# Reading the groove on IF-3: a two-helix binder, swap by swap

The surface in play is a shallow, mostly greasy groove. One wall is a helix of the target, the floor and far wall are strands, and a loop with an exposed tyrosine sits at the rim. Lysines dot the edges, so the groove offers oily contact in the middle and positive charge around it. The protein is translation initiation factor IF-3 from a Candidate Phyla bacterium, a factor that helps start protein synthesis on the small ribosomal subunit.

The binder is a 65-residue miniprotein that lays two helices over this site. No binding has been measured here: the structures are predicted, and each mutant is judged by how good its modelled interface looks.

Target sequence: MNTPKNKLHRKNEDIKVPFVVLITDTGEKKDKIPTREALEMAYDRGMDLVLVADTTTPPIAKIMDWGKYKYEQTKKEQQNRKAQKIAEIKEIRLRPKTGTHDLEVKMGKIKEFLAKGHKVKISMVFRGREAMYLDKGKENLKKLIADIANIAQPESYPSYQFKRLSVTLIPIKKN

Starting binder sequence: GDEEEDELDEEAFELAGRLFEIMSEKGKIDPEFRRRLAREFRRERREFRRMMRRRRARRAARRRR

A model of the two together, with the target as the first chain:
Amino acid sequence: MNTPKNKLHRKNEDIKVPFVVLITDTGEKKDKIPTREALEMAYDRGMDLVLVADTTTPPIAKIMDWGKYKYEQTKKEQQNRKAQKIAEIKEIRLRPKTGTHDLEVKMGKIKEFLAKGHKVKISMVFRGREAMYLDKGKENLKKLIADIANIAQPESYPSYQFKRLSVTLIPIKKN
Amino acid sequence: GDEEEDELDEEAFELAGRLFEIMSEKGKIDPEFRRRLAREFRRERREFRRMMRRRRARRAARRRR
């Protein structure tokens, strides 16, 4: 079972900004009110004040039952995992800097996923700051593909978009 | 720079072709499937070349003021 997302929202007294845009538990929006007042409103309703956007000015806070929200997010993730048991695409990302040991670990995962009948998407980024490692990254990717060519075939021609080269592989064996 | 970005994109596209060649040579790919992938390669190549020509043309236009 995969762990939930590690994103931590600041809640209640951990919210240190003086003002927020408040979204109430009923969906009403209140522009720029004191954080203390927003916290009191959440408390009066038996709920939490949660900072949902901290990059805006003022930040956006929402009144919600945090425990219920986390429970629903966990259930949603479990449902998505169950729905994905059929032939899903497993993604393996490489970087030009990927070391030999890490490459071998990823190769093992690729082979395992293919043996289980999953499609595997392998990708590599072509960013300028990694250009000095590019020749090594290209050789590593070519070797990796050569090593699995007898157990997988491409689903389509490799794609290059947004500085990322990707190829999706499907198992050759009958499933 | 722009020229360095173009070179990275060219290298990535060349690598895509090399990966396809490797999979075609080492794998036992059904002939009809191989022909489909070859058609996709030709289409992707044309689209990539069109994108690069358009990008270079825009640069040249800026220089000609």
């Amino acid at each position: 079972m995969n762990t939930p997302k590690n994103k931590l929202h600041r809640k209640n007294e951990d919210i240190k900004v003086p003002f927020v845009v408040l979204i109430t538990d009923t969906g009403e929006k209140k522009d720029k009110i004191p954080t203390r007042e927003a916290l009191e409103m959440a408390y009066d309703r038996g709920m939490d004040l949660v900072l949902v956007a901290d990059t805006t000015t003022p930040p956006i806070a929402k009144i919600m039952d945090w425990g219920k929200y986390k429970y629903e997010q966990t259930k949603k993730e479990q449902q998505n995992r169950k729905a994905q048991k059929i032939a899903e695409i497993k993604e393996i990302r490489l970087r030009p800097k990927t070391g030999t040991h890490d490459l071998e670990v990823k190769m093992g995962k690729i082979k395992e996923f293919l043996a289980k009948g999953h499609k595997v998407k392998i990708s590599m980024v072509f960013r300028g700051r990694e250009a000095m490692y590019l020749d090594k990254g290209k050789e590593n990717l070519k070797k990796l593909i050569a090593d699995i060519a007898n157990i997988a075939q491409p689903e389509s021609y490799p794609s290059y978009q947004f500085k990322r080269l990707s190829v999706t592989l499907i198992p050759i064996k009958k499933n | 720079g722009d020229e360095e970005e173009d070179e990275l994109d060219e290298e990535a596209f060349e690598l895509a072709g090399r990966l396809f060649e490797i999979m075609s040579e080492k794998g036992k790919i059904d002939p009809e499937f191989r022909r489909r992938l070859a058609r996709e390669f030709r289409r992707e190549r044309r689209e990539f070349r069109r994108m690069m020509r358009r990008r270079r043309a825009r640069r040249a236009a800026r220089r000609r003021r």

Binder helix 1 does most of the covering. Its Leu15, Leu19, Ile22 and Met23 lie against the target's helix (Lys138, Leu141, Lys142, Ile145, Ala146) and strands (Pro154, Leu165, Val167). Its Glu5 and Asp9 face the target's Lys163. Binder helix 2 leans on the target's loop around Tyr157. The starting design is the first template, and a mutant replaces it only if it is predicted to bind better.

## Around the Tyr157 loop

Q: Two swaps on binder helix 1 come together: Asp9 to Ile and Ala16 to Trp. Asp9 hydrogen-bonds to the target's Tyr160 and forms a salt bridge with its Lys163, while Ala16 packs on the target's Tyr157 and Pro158. How does the mutant compare with the template?

A: It is predicted to bind much worse, so the template stays. The model finds no placement it trusts, which leaves no new contacts to read. Ile cannot pair with a lysine and Trp is far bulkier than Ala, so either swap could be to blame.

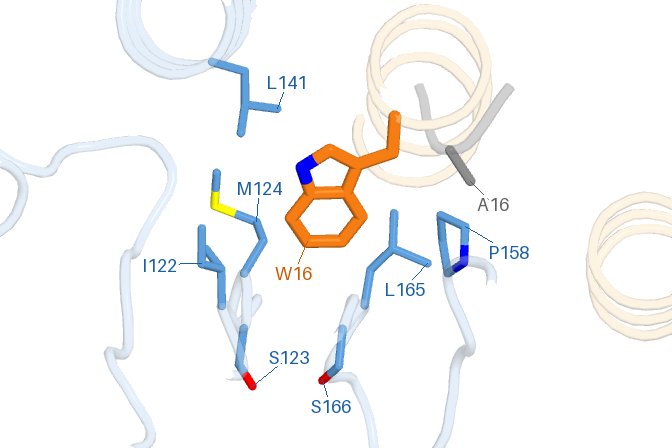
Close-up of Ala16 to Trp, with the old side chain in gray, the new one in orange and target residues including Leu141, Pro158 and Leu165 in blue. Dashes in these pictures mark polar contacts in a single prediction; the text follows the consensus of the predictions, so the two can differ.

Q: Next, Phe20 to Leu on helix 1 and Glu40 to Asp on helix 2. Phe20 packs on the target's Tyr157, and Glu40's side chain hydrogen-bonds to that residue's backbone. Does the binder become less sticky?

A: No, it is predicted to be about equally sticky, and the template is kept. Leu20 reaches the target's Pro154, Tyr157 and Pro158, while the shorter Asp40 only grazes Tyr157. The broader greasy contact may offset the lost hydrogen bond.

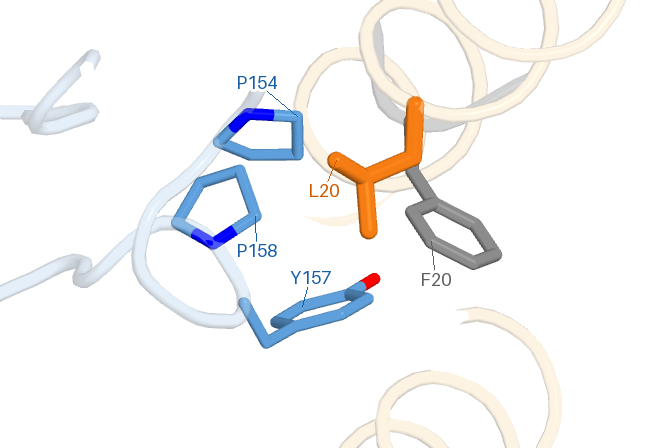
Close-up of Phe20 to Leu beside the target's Pro154, Tyr157 and Pro158.

Q: Leu19 to Tyr on helix 1 is paired with Glu40 to Val on helix 2. Leu19 packs on the target's Leu141, Lys142 and Ile145; Glu40 holds the backbone of Tyr157 as before. Gain, loss or neutral?

A: A large predicted loss, and the template is unchanged. The predicted complex is too uncertain to show any contacts. Tyr adds bulk and a hydroxyl, and Val cannot make Glu's hydrogen bond, but this pair alone can't say which matters.

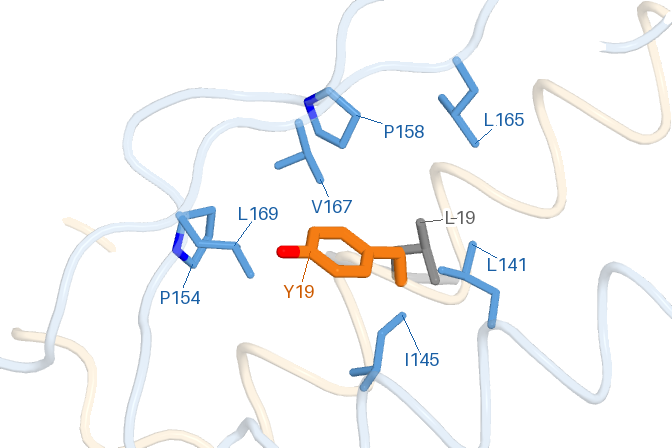
Close-up of Leu19 to Tyr, with target residues including Leu141, Ile145 and Leu165.

Q: Phe13 to Tyr on helix 1 joins Leu37 to Met on helix 2. Phe13 only brushes the target's Tyr157, and Leu37 packs on Pro154 and Ser156. How does this mutant compare with the template?

A: It is expected to bind about as well, so the template carries on. Tyr13 makes no lasting contact, and Met37 shifts to the target's Ser156 and Tyr157. Met for Leu trades one flexible, greasy side chain for another, which probably explains the small effect there.

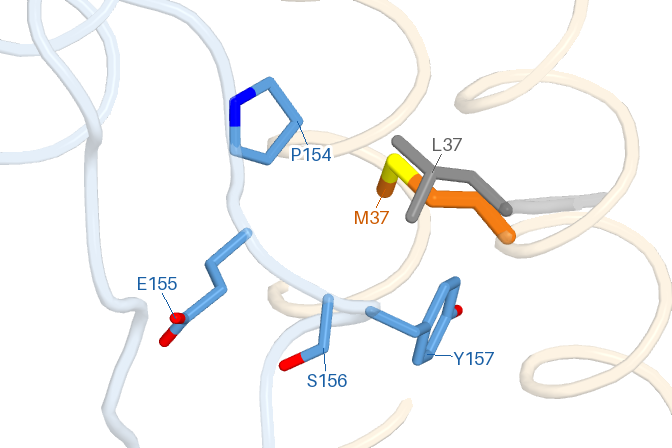
Close-up of Leu37 to Met near the target's Pro154, Glu155, Ser156 and Tyr157.

Q: Asp9 to Ile returns, now with Ala16 to Glu. The template's Asp9 still pairs with the target's Lys163 and Tyr160, and its small Ala16 still sits on Tyr157 and Pro158. Does the binder become less sticky?

A: Yes, much less sticky by prediction, and the template stays in place. Again there is no trustworthy pose. Ile9 is common to both failed pairs, which casts suspicion on losing the acid, but Ala16 changes both times too, so the cause stays open.

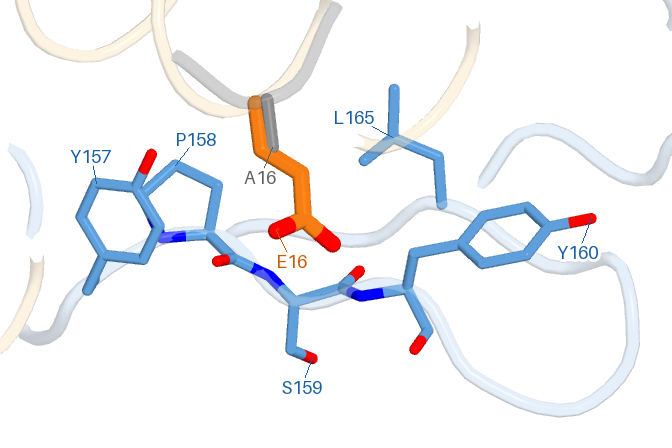
Close-up of Ala16 to Glu, with the target's Tyr157, Pro158, Ser159, Tyr160 and Leu165.

Q: On helix 2, Phe33 becomes Tyr and Glu44 becomes Arg. Phe33 packs on the target's Pro154 and Glu155, and Glu44 lies against Tyr157. Gain, loss or neutral?

A: Neutral, as predicted, and the template doesn't change. Tyr33 packs on the target's Gln153 and its side chain hydrogen-bonds to the backbone of Pro154 and Glu155. Arg44 still covers Tyr157. Tyr keeps Phe's aromatic ring, which may be why the position tolerates it.

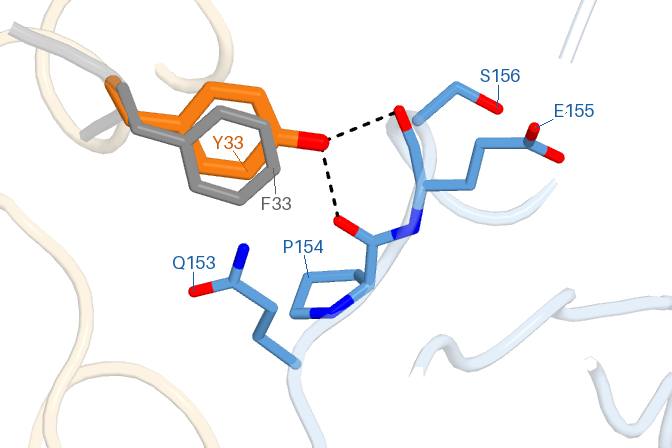
Close-up of Phe33 to Tyr beside the target's Gln153, Pro154, Glu155 and Ser156.

## The greasy groove and the Lys163 edge

Q: A single swap on helix 1, Met23 to Phe. Met23 packs on the target's Ile145, Pro154 and Val167. How does the mutant compare with the template?

A: The two are predicted to bind comparably, and the template remains. Phe23 keeps Ile145 and Pro154, gives up Val167, and picks up the target's Ala149, Gln153 and Leu169. One large greasy side chain seems to stand in for another.

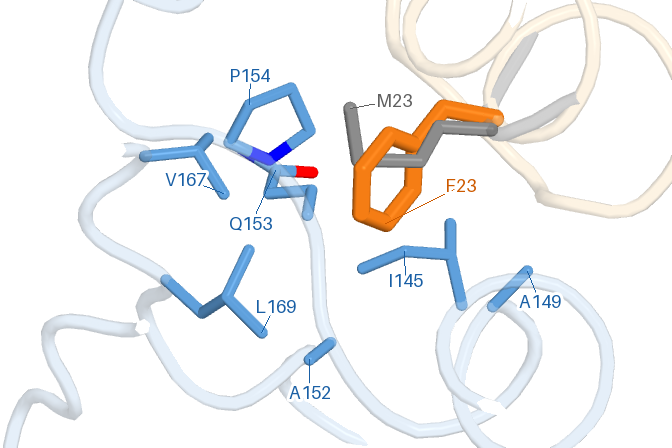
Close-up of Met23 to Phe among the target's Ile145, Ala149, Pro154 and Leu169.

Q: Ile22 to Val on helix 1 comes with Ile29 to Leu in the loop between the helices. Ile22 packs on the target's Lys142, Ile145 and Ala146, and Ile29 on Pro154. Does the binder become less sticky?

A: Yes, it is predicted to bind worse, so the template is retained. Val22 keeps only Ala146, and Leu29 merely skims the target's Gln153 and Pro154. Val is a carbon shorter than Ile and probably fills the groove less well, though Leu29 may share the blame.

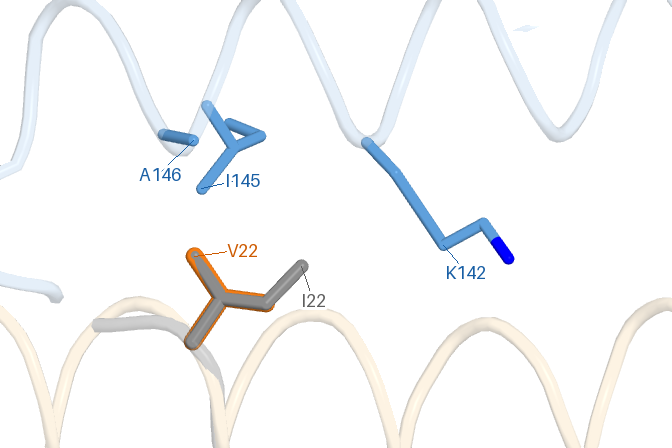
Close-up of Ile22 to Val beside the target's Lys142, Ile145 and Ala146.

Q: Glu5 to Ala, alone, near the start of helix 1. Glu5 forms a salt bridge with the target's Lys163. Gain, loss or neutral?

A: Neutral by prediction, and the template holds. Ala5 hardly meets Lys163. The binder's Asp9 still pairs with that lysine, which may be why one lost charge costs so little.

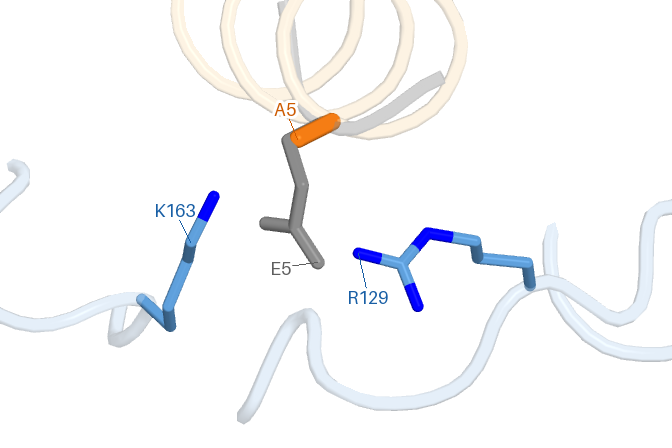
Close-up of Glu5 to Ala near the target's Arg129 and Lys163.

Q: Leu19 to Tyr reappears, this time by itself. Leu19 sits on the target's Leu141, Lys142 and Ile145. How does the mutant compare with the template?

A: It is predicted to bind far worse, and the template stands. The model cannot place this mutant with confidence either. The Tyr swap is therefore enough to spoil the prediction without any change at Glu40, probably because a larger, more polar side chain suits this greasy spot poorly.

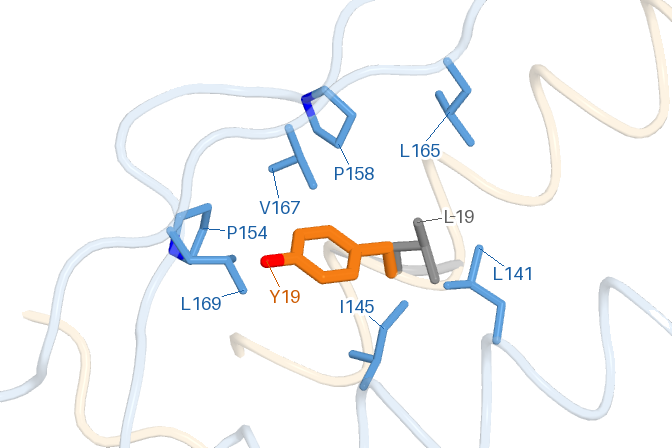
Close-up of Leu19 to Tyr as a single swap, with target residues including Leu141, Ile145 and Val167.

Q: Met23 to Ile on helix 1 is combined with Glu40 to Leu on helix 2. Met23 fills the space by the target's Ile145, Pro154 and Val167; Glu40 hydrogen-bonds to the backbone of Tyr157. Does the binder become less sticky?

A: Yes, by a wide margin in the prediction, and the template is not replaced. No reliable pose emerges, so no contacts explain the drop. Leu cannot make Glu's hydrogen bond, but Ile23 is just as open to suspicion.

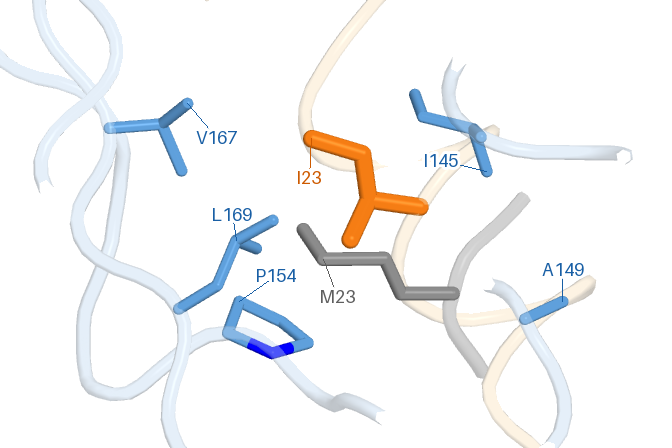
Close-up of Met23 to Ile, with the target's Ile145, Ala149, Pro154, Val167 and Leu169.

Q: Glu5 to Trp and Met23 to Tyr, both on helix 1. Glu5 pairs with the target's Lys163, and Met23 rests on Ile145, Pro154 and Val167. Gain, loss or neutral?

A: A predicted loss, leaving the template as it is. Trp5 packs on the target's Arg127, Gly128 and Lys163, and Tyr23 touches the same residues Phe23 does. Since Phe23 is tolerated, Tyr's hydroxyl in a greasy spot is one suspect; the bulky Trp is another.

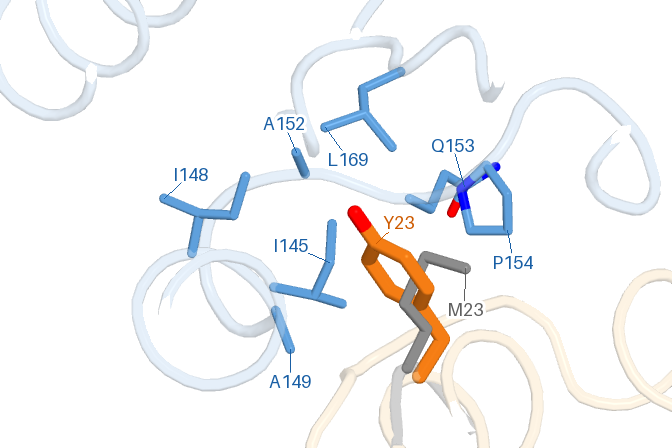
Close-up of Met23 to Tyr near the target's Ile145, Ala149, Pro154 and Leu169.

Q: Leu15 to Val on helix 1 and Glu40 to Pro on helix 2. Leu15 packs on the target's Phe126, Lys138, Lys142 and Leu165, and Glu40 grips the backbone of Tyr157. How does the mutant compare with the template?

A: It is predicted to bind worse, and the template goes forward. Val15 loses Lys142, and Pro40 has no steady contact. Proline also tends to disturb a helix, a likely contributor, but the shorter Val15 can't be cleared.

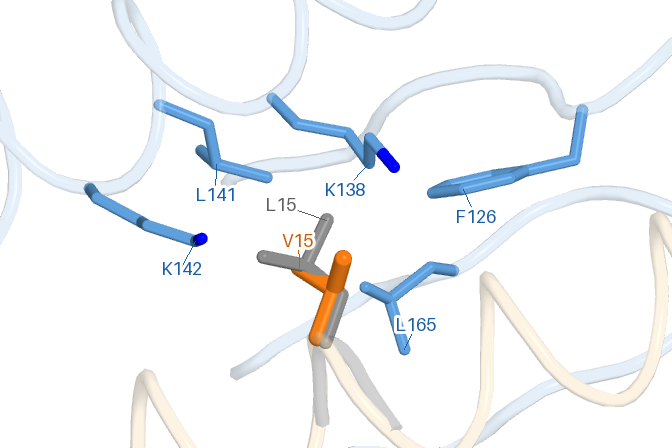
Close-up of Leu15 to Val beside the target's Phe126, Lys138, Lys142 and Leu165.

Q: Ile22 to Ala joins Met23 to Phe on helix 1. Ile22 covers the target's Lys142, Ile145 and Ala146, and Met23 covers Ile145, Pro154 and Val167. Does the binder become less sticky?

A: Yes, the prediction is weaker binding, and the template stays put. Ala22 keeps only Ile145, while Phe23 packs on the target's Ile145, Ile148, Ala149, Pro154 and Leu169. Phe23 alone is neutral, so the shrunken residue 22 is the likelier cause, unless the two swaps interfere.

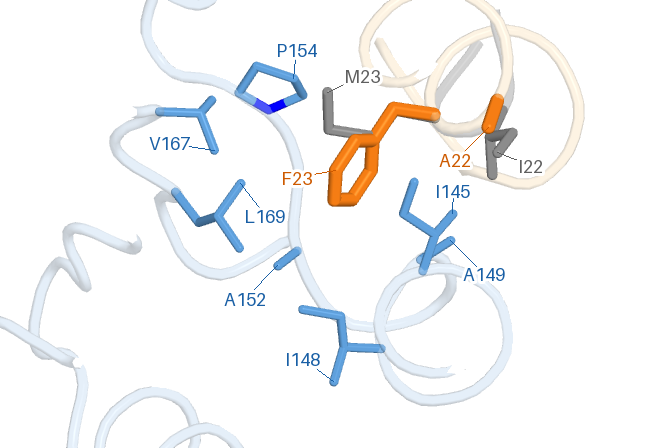
Close-up of Ile22 to Ala and Met23 to Phe, with target residues including Ile145, Ile148, Ala149 and Pro154.

## Both helices, from Phe126 to the binder's loop

Q: One swap on helix 2, Phe41 to Gly. Phe41 packs on the target's Tyr157. Gain, loss or neutral?

A: A predicted gain, and this mutant becomes the new template. Gly41 barely meets Tyr157, and the binder's Ala16 and Gly17 also let go of that residue. In exchange, Phe13 packs on the target's Tyr160, Phe20 on Pro158 and Arg18 on Lys142. These contacts shift rather than clearly improve, so they don't explain the gain.

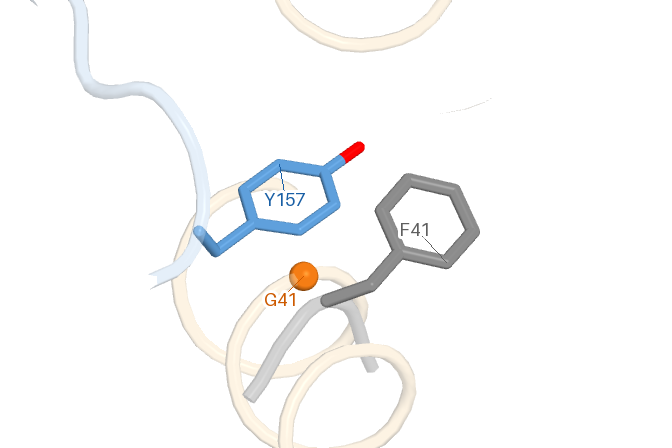
Close-up of Phe41 to Gly beside the target's Tyr157.

Q: On the Gly41 template, Ala12 to Trp on helix 1. Ala12 packs on the target's Phe126 and Tyr160. How does the mutant compare with the template?

A: It is predicted to bind worse, so the Gly41 template is kept. Trp12 touches more of the target: Met124, Phe126, Leu134, Tyr160 and Leu165. More contact isn't a better fit, and Trp is probably too big for a place that suits Ala.

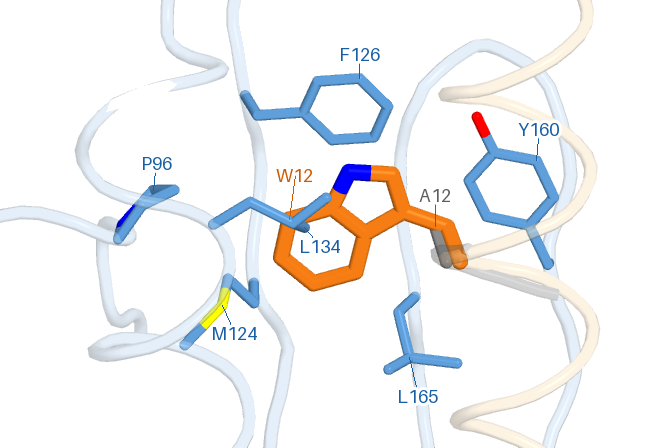
Close-up of Ala12 to Trp, with target residues including Met124, Phe126, Leu134 and Tyr160.

Q: Two charges flip together: Arg18 to Glu on helix 1 and Glu44 to Lys on helix 2. Arg18 packs on the target's Lys142 despite the like charge, and Glu44 scarcely touches Tyr157. Does the binder become less sticky?

A: No, it is predicted to become stickier, and it takes over as the template. Glu18 forms a salt bridge with the target's Lys142, and Lys44 packs on Tyr157. Opposite charges at Lys142 plausibly help, but the share due to each swap is unknown.

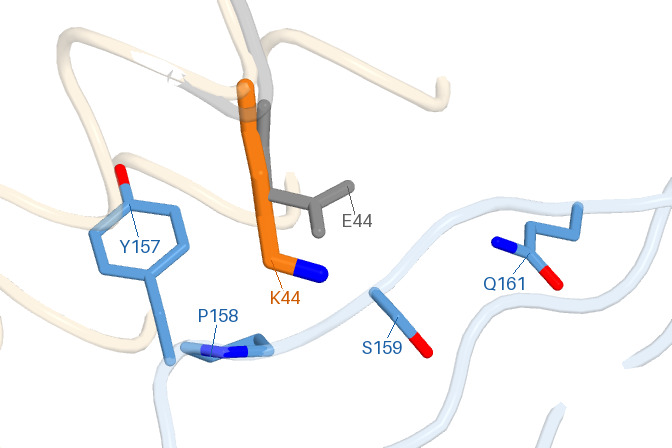
Close-up of Glu44 to Lys near the target's Tyr157, Pro158, Ser159 and Gln161.

Q: Leu8 to Arg on helix 1 comes with Lys28 to Asn in the loop. Leu8 packs on the target's Phe126 and Leu134, and Lys28 only skirts Gln153. Gain, loss or neutral?

A: Neutral in the prediction, and the template is not updated. Arg8 packs on the target's Ala131 instead, the binder's Ala12 loses Phe126, and Asn28 still just skirts Gln153. The contacts don't show why losing Leu8 costs so little.

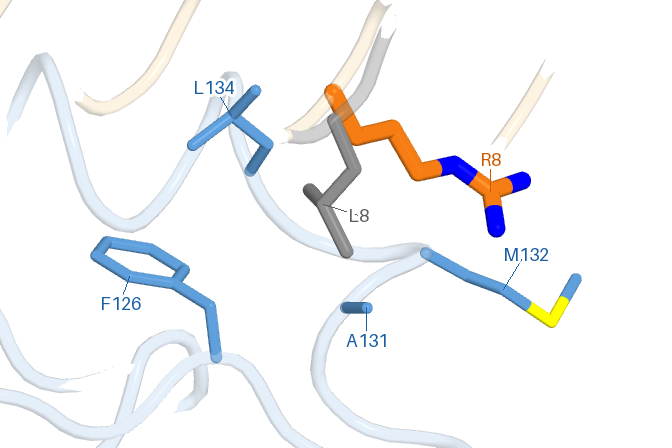
Close-up of Leu8 to Arg beside the target's Phe126, Ala131, Met132 and Leu134.

Q: Gly17 to Asn on helix 1 is paired with Ile29 to Val in the loop. Gly17 lightly touches the target's Tyr157, and Ile29 packs on Pro154. How does the mutant compare with the template?

A: It is predicted to bind worse, and the template is left alone. Asn17 gains a hydrogen bond to Tyr157, while Val29 only skims the target's Gln153 and Pro154. The smaller Val may fill less space, but Asn17 could equally be the problem.

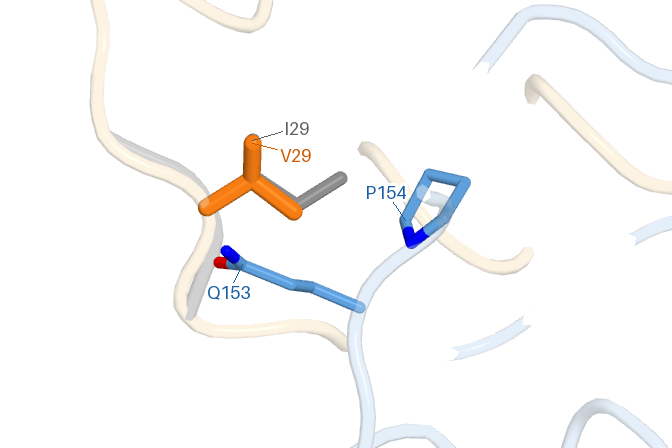
Close-up of Ile29 to Val near the target's Gln153 and Pro154.

## The finished interface

The best design is the template that carries Gly41, Glu18 and Lys44. It is predicted to bind far better than the starting design, with a confidently modelled interface.

Final binder sequence: GDEEEDELDEEAFELAGELFEIMSEKGKIDPEFRRRLAREGRRKRREFRRMMRRRRARRAARRRR

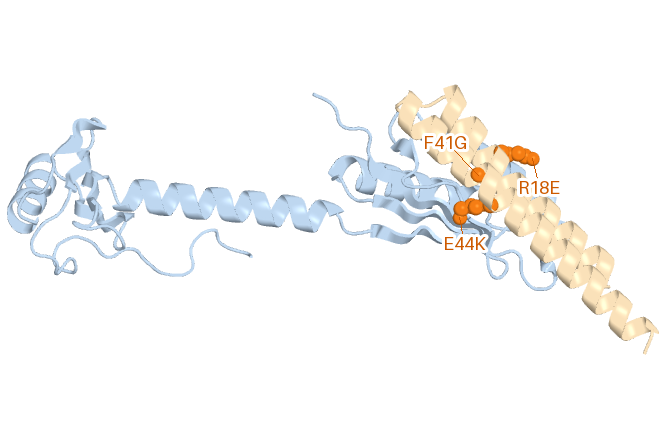
The whole final complex, target in pale blue and binder in pale orange, with the side chains that differ from the start shown as orange spheres.

## What this target wants from a binder

The predictions favor a greasy stripe along binder helix 1. Leu19 should stay aliphatic, since Tyr alone ruins the modelled complex. Position 22 favors a full-sized Ile, as both mutants with something smaller do worse, though each carries a second swap. Position 23 accepts Met or Phe; Tyr and Ile appear only in losing pairs, so they are doubtful rather than excluded. Leu15 covers the target's Leu165 and nearby lysines, and its shortening also appears only in a losing pair.

Small residues matter where the helix runs close to the target. Ala12 should not become Trp, and keeping Ala16 small is the cautious choice.

Around the groove, acids suit the target's lysines. Glu18 facing Lys142 belongs to a predicted gain shared with Lys44. Asp9 is worth keeping for Lys163 and Tyr160, though its loss was never tested alone, while Glu5 looks dispensable.

Near the target's Tyr157, helix 2 needs less bulk than one might guess: Gly41 is favored over Phe. Glu40 is a sensible keeper; Asp is tolerated there, while Val, Leu and Pro occur only in losing pairs. Ile29, against Pro154, is best left alone until its swaps are tested singly. The broad lesson is to fill the groove snugly, answer its lysines with acids, and not mistake more contact for better binding.